Target, glutaredoxin-related protein 5, mitochondrial (amniote sequence, possibly a single domain): SGSAEQLDALVKKDKVVVFLKGTPEQPQCGFSNAVVQILRLHGVRDYAAYNVLDDPQLRQGIKDYSNWPTIPQVYLDGEFVGGCDILLQMHQNGDLVEELKKLGIRSALLDEKKDQDSK
Starting binder, a 73-residue minibinder: MKDLDELAEFFTIEDLEEEFESLMPYIAENADDDGESRKIYEEARELFREALKKGNIIKLLEVLIDIIDKIKD

Backbone model:
Amino acid sequence: SGSAEQLDALVKKDKVVVFLKGTPEQPQCGFSNAVVQILRLHGVRDYAAYNVLDDPQLRQGIKDYSNWPTIPQVYLDGEFVGGCDILLQMHQNGDLVEELKKLGIRSALLDEKKDQDSK
Amino acid sequence: MKDLDELAEFFTIEDLEEEFESLMPYIAENADDDGESRKIYEEARELFREALKKGNIIKLLEVLIDIIDKIKD
Repeated sequence: SGSAEQLDALVKKDKVVVFLKGTPEQPQCGFSNAVVQILRLHGVRDYAAYNVLDDPQLRQGIKDYSNWPTIPQVYLDGEFVGGCDILLQMHQNGDLVEELKKLGIRSALLDEKKDQDSK
Repeated sequence: MKDLDELAEFFTIEDLEEEFESLMPYIAENADDDGESRKIYEEARELFREALKKGNIIKLLEVLIDIIDKIKD
């Protein structure tokens, strides 16, 4: 679970893969919580999530793999996108909707806005 | 920064300290030899320490985001 070959396979297995401190149900830091909340707003619920607090080799391995020193880390279609601040920027400027669309994932924000007929 | 205000409720001082401690060795390890990266490192440490003394989560977040933006350059 810590080798570059294993991690490469892991991040490419699912369209959306995240490495968190904690779980999507109980994030253990504010940065990981923000990632989970952003994905929830877009209706992305079936992403792969890995709790690095349970696996110290995974925690260090994914930092070495991405050459980025912090958790959370977000991968889209096997490509490291960034952590919390990048995902937040993408959410705010509409880029996340477009990136999800490229993956064949329709953001729930598009459906809710269009079909919203009550306040 | 308004977006930072909305995020502040998700963070503890411990979260922010851990993030800072993770970033600083990365900056030092990737520093160029003309001292610019070292100045960034030392300035960031001072600003972070000052915000810690006040317990100012928003200021701590601002320091961290500025560091991350500078690393990305």

The target is a small mitochondrial protein that takes part in iron-sulfur cluster biogenesis. The site considered here combines helical residues (Gly30, Phe31, Asn33, Ala34, Gln37, Ile38, Leu41, Cys84, Asp85, Ile86, Leu88, His91, Gln92) with loop residues (Lys21, Gln28, Cys29, Asn67, Trp68, Pro69, Thr70). It is largely non-polar, with an acidic spot at Asp85. Structures and binding outcomes alike are computed; nothing has been measured in the laboratory. The starting binder is the first baseline, and the model cannot place it reliably on the target, so its contacts are unknown.

The first design carries F11E/E19D/Y26R, with position 11 in a binder loop and 19 and 26 in its second helix. It is predicted to bind worse than the baseline, which stays. Neither binder has a dependable pose, so contacts cannot explain the drop. Exchanging two aromatic rings for charged groups may be unhelpful on a mostly non-polar site, but the three mutations are not separated.

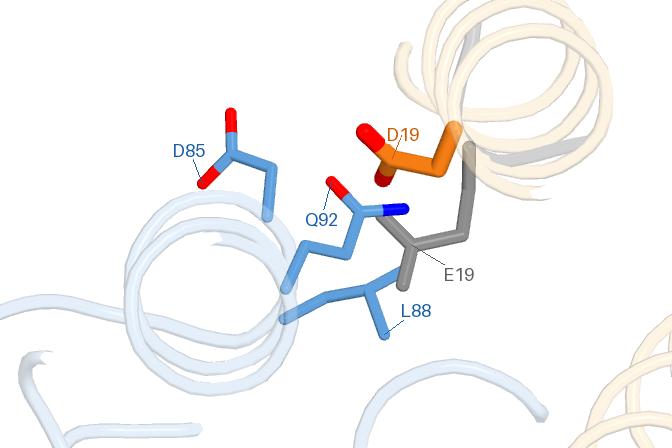
E19D, with the old binder laid onto the new pose: old side chain gray, new one orange, and target residues Asp85, Leu88 and Gln92 blue. Here and below, any dashes link polar atoms that lie close in one sampled model; the discussion ignores those that don't recur across predictions.

The next design, Y26D/K72R, joins a helix 2 mutation to one in the loop near the binder's C-terminus. It is predicted to bind worse, and the baseline is kept. Again there is no trustworthy pose. K72R preserves a positive charge while Y26D replaces a ring with a negative one, so position 26 is the likelier source of the loss, though this pair alone cannot prove it.

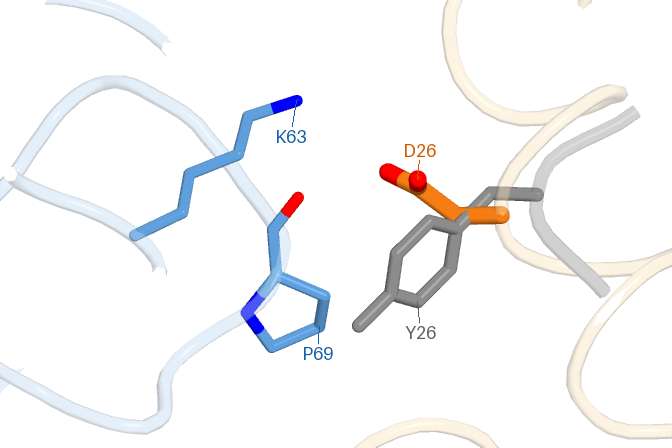
Y26D, with the old binder laid onto the new pose, near target Lys63 and Pro69.

F11L/D15L/L23F changes the loop at 11 and two positions in helix 2. This design is predicted to bind worse than the baseline, which remains in place. All three new side chains are non-polar, yet the model finds no reliable placement for them. The contacts offer no reason, and the loss belongs to the trio as a whole.

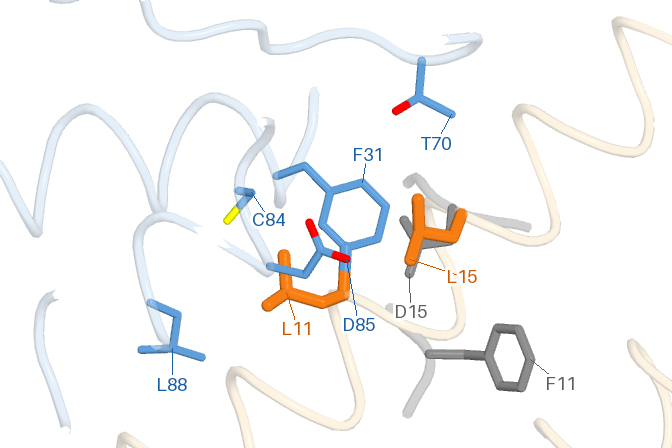
F11L and D15L, with the old binder laid onto the new pose, near target Phe31, Thr70, Cys84, Asp85 and Leu88.

Y26F/K72R returns to positions 26 and 72, and is predicted to bind about as well as the baseline, which is not replaced. Now some contacts can be read: the binder's Phe26 rests against target Asn67 and Pro69, and its Arg72 against target Ile86. Since Y26D was tried with the same K72R, the difference between the two designs lies at position 26. An aromatic ring there probably suits the proline better than a carboxylate does.

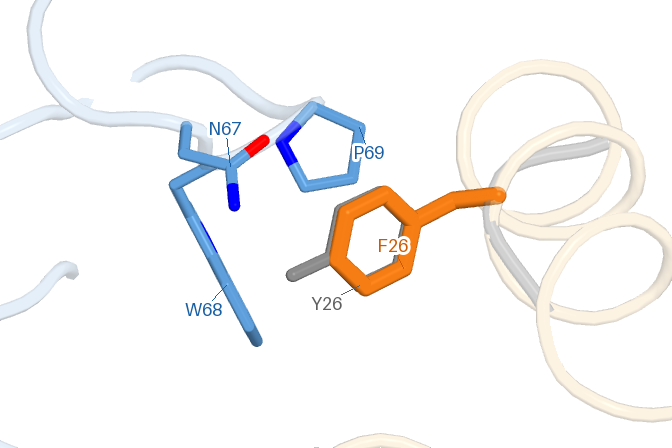
Y26F beside target Asn67, Trp68 and Pro69.

K2M/I65W alters the N-terminal loop and helix 4. It is predicted to bind better and becomes the new baseline. The binder's Met2 lies against target Gln37, Ile38 and Leu41, while its Trp65 covers target Asp85 and Leu88. A plausible reason is that both mutations offer large non-polar surfaces to a site rich in them, with Met2 also shedding a charge. Their shares in the gain are not known.

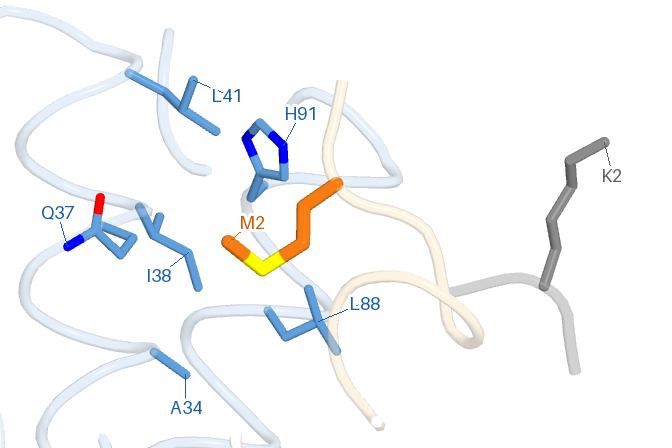
K2M, with the old binder laid onto the new pose, near target Ala34, Gln37, Ile38, Leu41, Leu88 and His91.

L7V/K72R, in helix 1 and the C-terminal loop, is predicted to bind better than the baseline and replaces it. Leu7 of the binder makes only slight contact with target Ala34 and Leu88; Val7 sits more firmly against Leu88. Lys72 forms a salt bridge with target Asp85 and leans on target Trp68. Arg72 keeps the salt bridge but trades the tryptophan for Ile86. Arginine may serve well here because it pairs a positive charge with a long side chain, although the gain is shared with L7V.

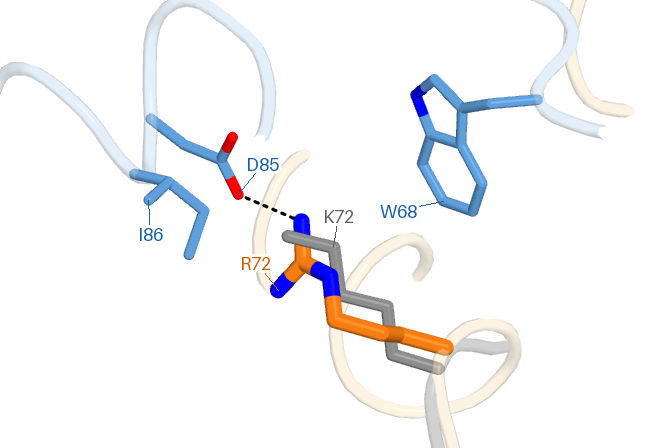
K72R beside target Trp68, Asp85 and Ile86.

E19F/L23H/Y26W places three ring-bearing side chains along helix 2. The design is predicted to bind far worse, so the baseline stands. There, the binder's Glu19 touches target Phe31 and Thr70, Leu23 meets Thr70, and the Tyr26 side chain hydrogen-bonds to the backbone of target Asn67 while resting on Pro69. The variant has no reliable pose, so the fate of these contacts is unclear. Excess bulk is one possible cause, but none of the three can be singled out.

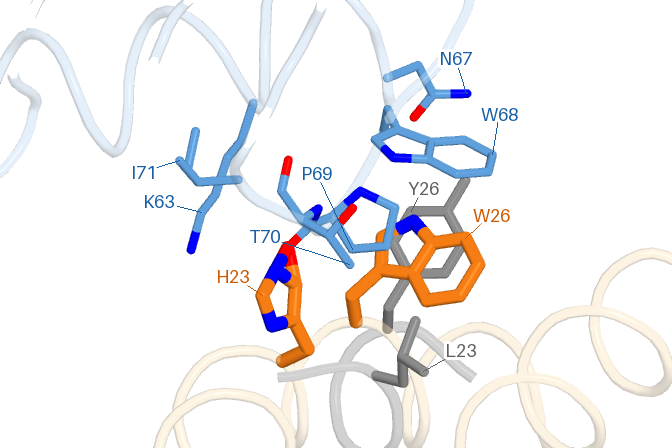
L23H and Y26W beside target Lys63, Asn67, Trp68, Pro69, Thr70 and Ile71.

E19Y/L23R/L61F again enlarges helix 2 side chains and adds a ring in helix 4. It too is predicted to bind far worse, leaving the baseline unchanged. In the baseline, Glu19 and Leu23 have the contacts just described, and the binder's Leu61 lies against target Phe31. The model loses its confident placement with the larger side chains. Size may again be at fault, and L23R also puts a charge where a non-polar group meets Thr70.

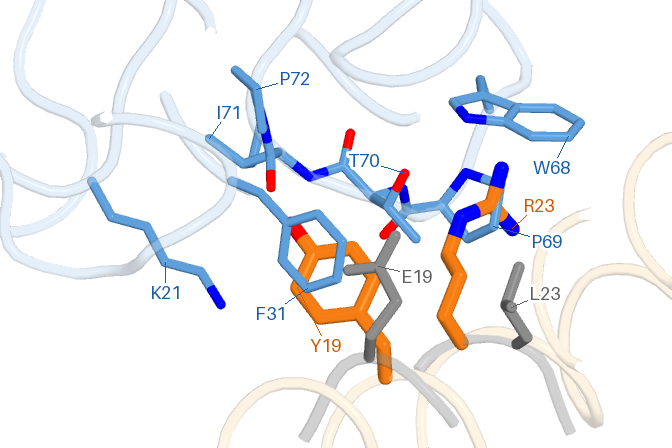
E19Y and L23R, with the variant laid onto the earlier design's pose, near target Lys21, Phe31, Trp68, Pro69, Thr70, Ile71 and Pro72.

L16A/Y26L trims two helix 2 side chains. It is predicted to bind worse, and the baseline is retained. Leu16 of the binder covers target Phe31, whereas Ala16 has no lasting contact with the target. Leu26 still reaches target Trp68 and Pro69, but without the tyrosine's hydrogen bond to the Asn67 backbone. Lost non-polar surface at 16 is a reasonable explanation, with the loss of the ring at 26 perhaps contributing.

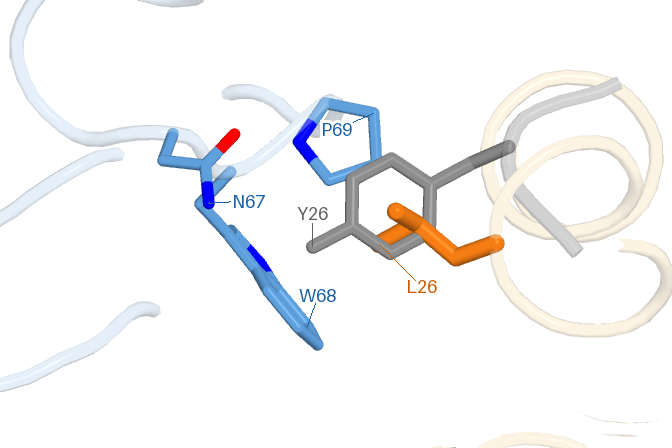
Y26L beside target Asn67, Trp68 and Pro69.

E19I/D69E changes helix 2 and helix 4. The design is predicted to bind far worse, and the baseline holds. Glu19 touches target Phe31 and Thr70 in the baseline, while the binder's Asp69 stands near target Asp85, a pairing of like charges that D69E would not remove. The variant gives no dependable pose, so its contacts do not explain the size of the drop. E19I is the more drastic chemical change, but the two are not tested apart.

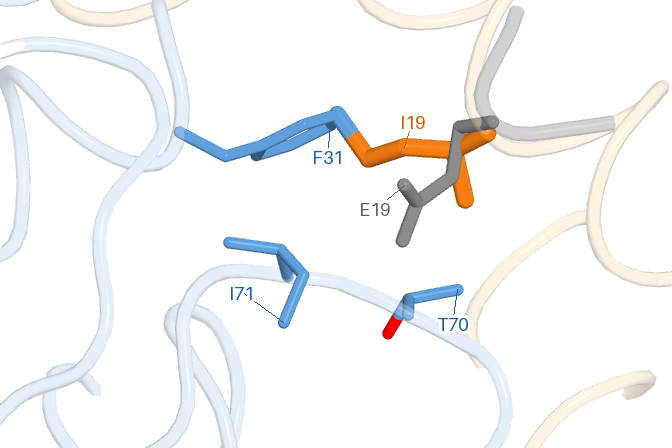
E19I beside target Phe31, Thr70 and Ile71.

Y26F/I68A, in helices 2 and 4, is predicted to bind better and is the next baseline. Phe26 gives up the tyrosine's hydrogen bond but stays against target Pro69 and gains contact with the Asn67 side. Ala68, though smaller than isoleucine, still touches target Trp68, which the binder's Arg72 now reaches as well. Met2 loses its contact with Leu88. The smaller residue at 68 may make room for Arg72 at the tryptophan, but the gain belongs to the pair.

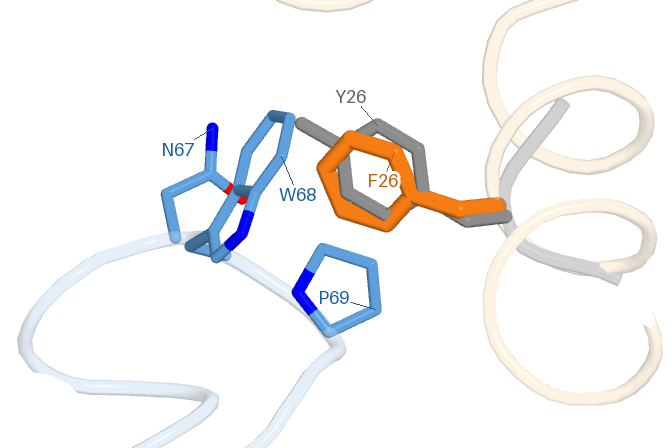
Y26F beside target Asn67, Trp68 and Pro69.

E6T/F11A/E19M touches helix 1, the loop after it and helix 2. It is predicted to bind better than the baseline and takes its place. Position 6 has no lasting target contact before or after. Phe11 of the binder lies on target Gly30 and Phe31, while Ala11 only grazes Gly30. Met19 keeps Phe31 but not Thr70. Elsewhere, Val7 moves from Leu88 to Phe31 and Cys84, and Met2 gains His91. Met19 offers Phe31 an uncharged, flexible side chain, which may help where the bulkier or branched replacements accompany losses; the trio's effects remain unseparated.

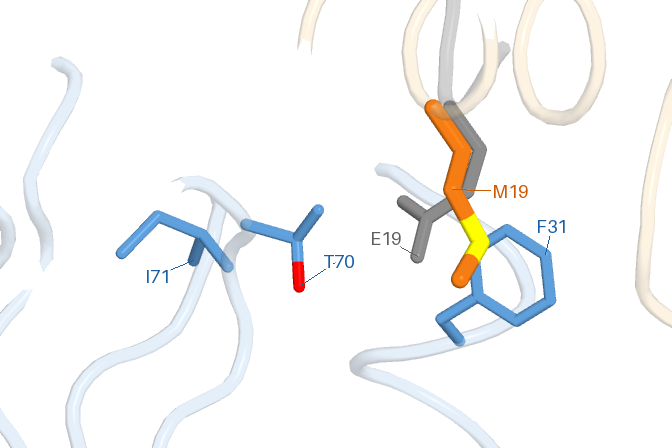
E19M beside target Phe31, Thr70 and Ile71.

W65H/A68H puts two histidines in helix 4. This design is predicted to bind far worse, so the baseline is unchanged. Trp65 of the binder spans target Phe31, Cys84, Asp85 and Leu88, but His65 merely grazes Asp85. His68 keeps Trp68 and adds a hydrogen bond to Asp85, while Arg72 loses its salt bridge to that same aspartate. The smaller, more polar ring at 65 probably cannot replace the tryptophan's broad non-polar surface.

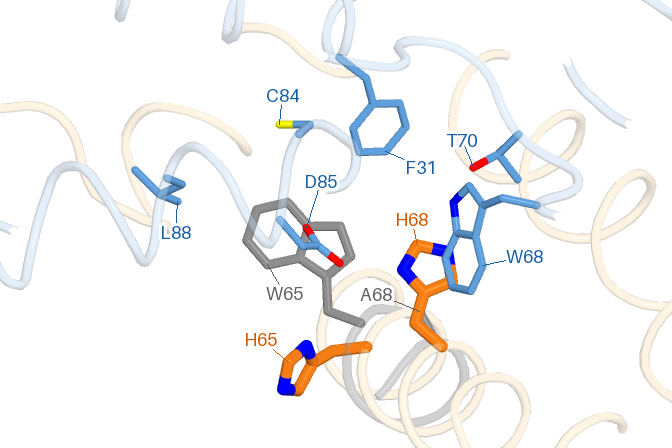
W65H and A68H beside target Phe31, Trp68, Thr70, Cys84, Asp85 and Leu88.

D3N/S22D alters the N-terminal loop and helix 2, and is predicted to bind about as well as the baseline, which is kept. Residue 3 makes the same faint contact with target Leu88 and Gln92 either way, and residue 22 stays against target Pro69. Met2 loses Gln37 and His91. With the mutated positions' own contacts unaltered, a level result is unsurprising.

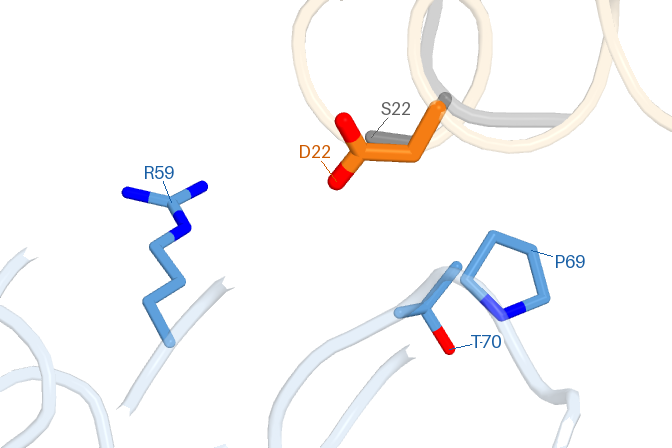
S22D beside target Arg59, Pro69 and Thr70.

S22D/D32N repeats the helix 2 mutation beside one in a loop. Its predicted binding is again level with the baseline, which remains. Asp22 keeps Pro69 and this time forms a salt bridge with target Lys63; residue 32 has no lasting target contact before or after. The added salt bridge brings no predicted gain, perhaps because such a pair is exposed to water.

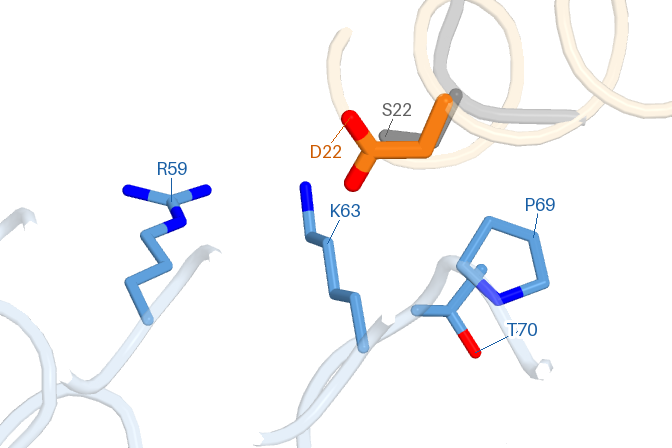
S22D beside target Arg59, Lys63, Pro69 and Thr70.

F10L/D32N changes helix 1 and the same loop position. It is predicted to bind about equally well, and the baseline is not displaced. Phe10 of the binder lies against target Gly30, Asn33, Ala34 and Gln37; Leu10 keeps all but Gln37. Asp15 gains Phe31, while Met2 loses His91. Leucine probably preserves enough non-polar surface for this patch.

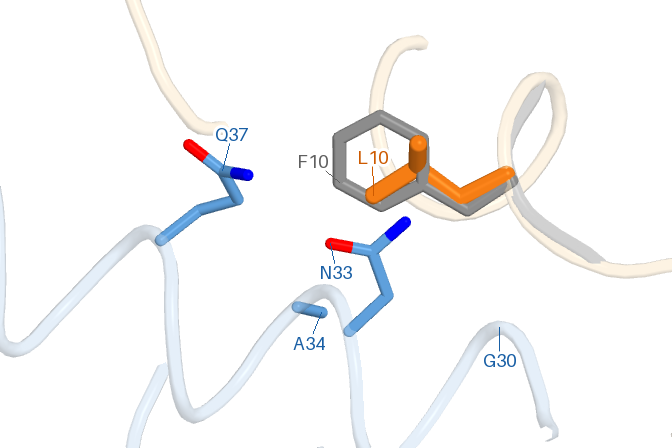
F10L beside target Gly30, Asn33, Ala34 and Gln37.

D3E/S22A/R72I spans both terminal loops and helix 2. It is predicted to bind far worse, and the baseline stays. Arg72 there touches target Trp68 and Ile86 and forms the salt bridge with Asp85; isoleucine has no charge with which to form one. That is a likely contributor, but the variant lacks a reliable pose and the three mutations come together.

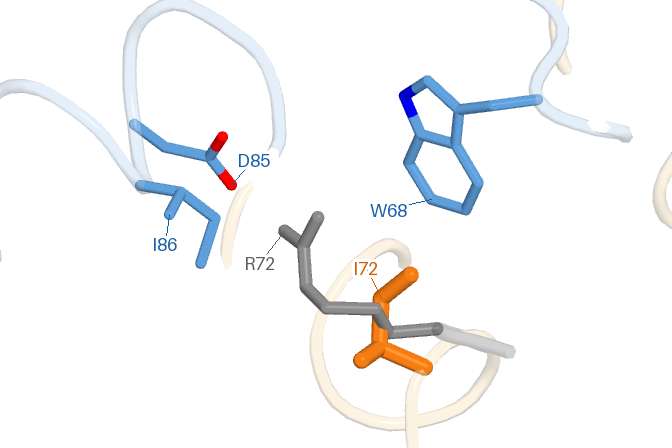
R72I, with the variant laid onto the earlier design's pose, near target Trp68, Asp85 and Ile86.

The best design overall is therefore the one completed by E6T/F11A/E19M, which also carries K2M, L7V, Y26F, I65W, I68A and K72R. It is predicted to bind far better than the starting binder, and its pose is confident.
Best design: MMDLDTVAEFATIEDLEEMFESLMPFIAENADDDGESRKIYEEARELFREALKKGNIIKLLEVLWDIADKIRD

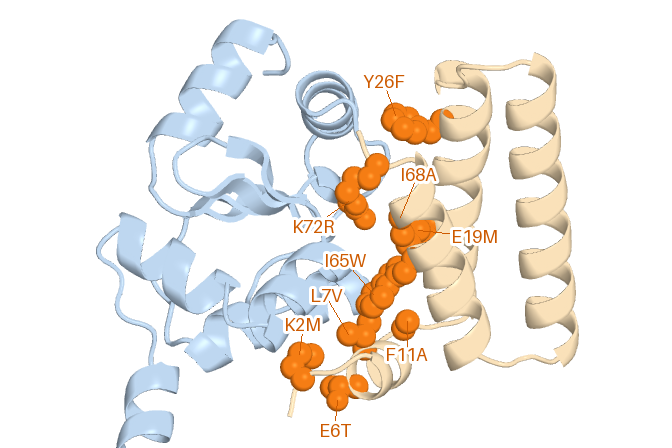
The whole final complex, with the target pale blue, the binder pale orange and the side chains that differ from the start shown as orange spheres.

The predictions favor a binder that covers this target's non-polar surfaces and answers Asp85 with a positive charge. Helix 4 supplies Trp65, whose broad ring spans Phe31, Cys84, Asp85 and Leu88; histidine looks like a poor substitute. Ala68 and Ile71 sit on Trp68, and Arg72 joins them there while pairing with Asp85, a role best left to a long, positively charged side chain. At the other end, Met2 and Phe10 cover the helix around Ala34 and Gln37, where leucine at 10 also seems acceptable.

In helix 2, position 26 favors phenylalanine against Asn67, Trp68 and Pro69. Charged residues, leucine and tryptophan there all appear in weaker predicted designs, though mostly alongside other mutations. Position 19 favors methionine beside Phe31, whereas aspartate, phenylalanine, tyrosine and isoleucine all accompany losses. Leu16 and Leu61 also meet Phe31 and are best kept non-polar without being trimmed or enlarged, and Leu23 is best left alone beside Thr70. Nearby, Glu18 pairs with Lys21, and Asp15 hydrogen-bonds to the Gly30 backbone. Position 22 tolerates serine or aspartate. What to avoid is crowding helix 2 with bulky rings, placing charge at position 26, or giving up the tryptophan at 65 or the positive charge at 72. Because most mutations were tried in groups, these remain leanings for each position, not settled rules.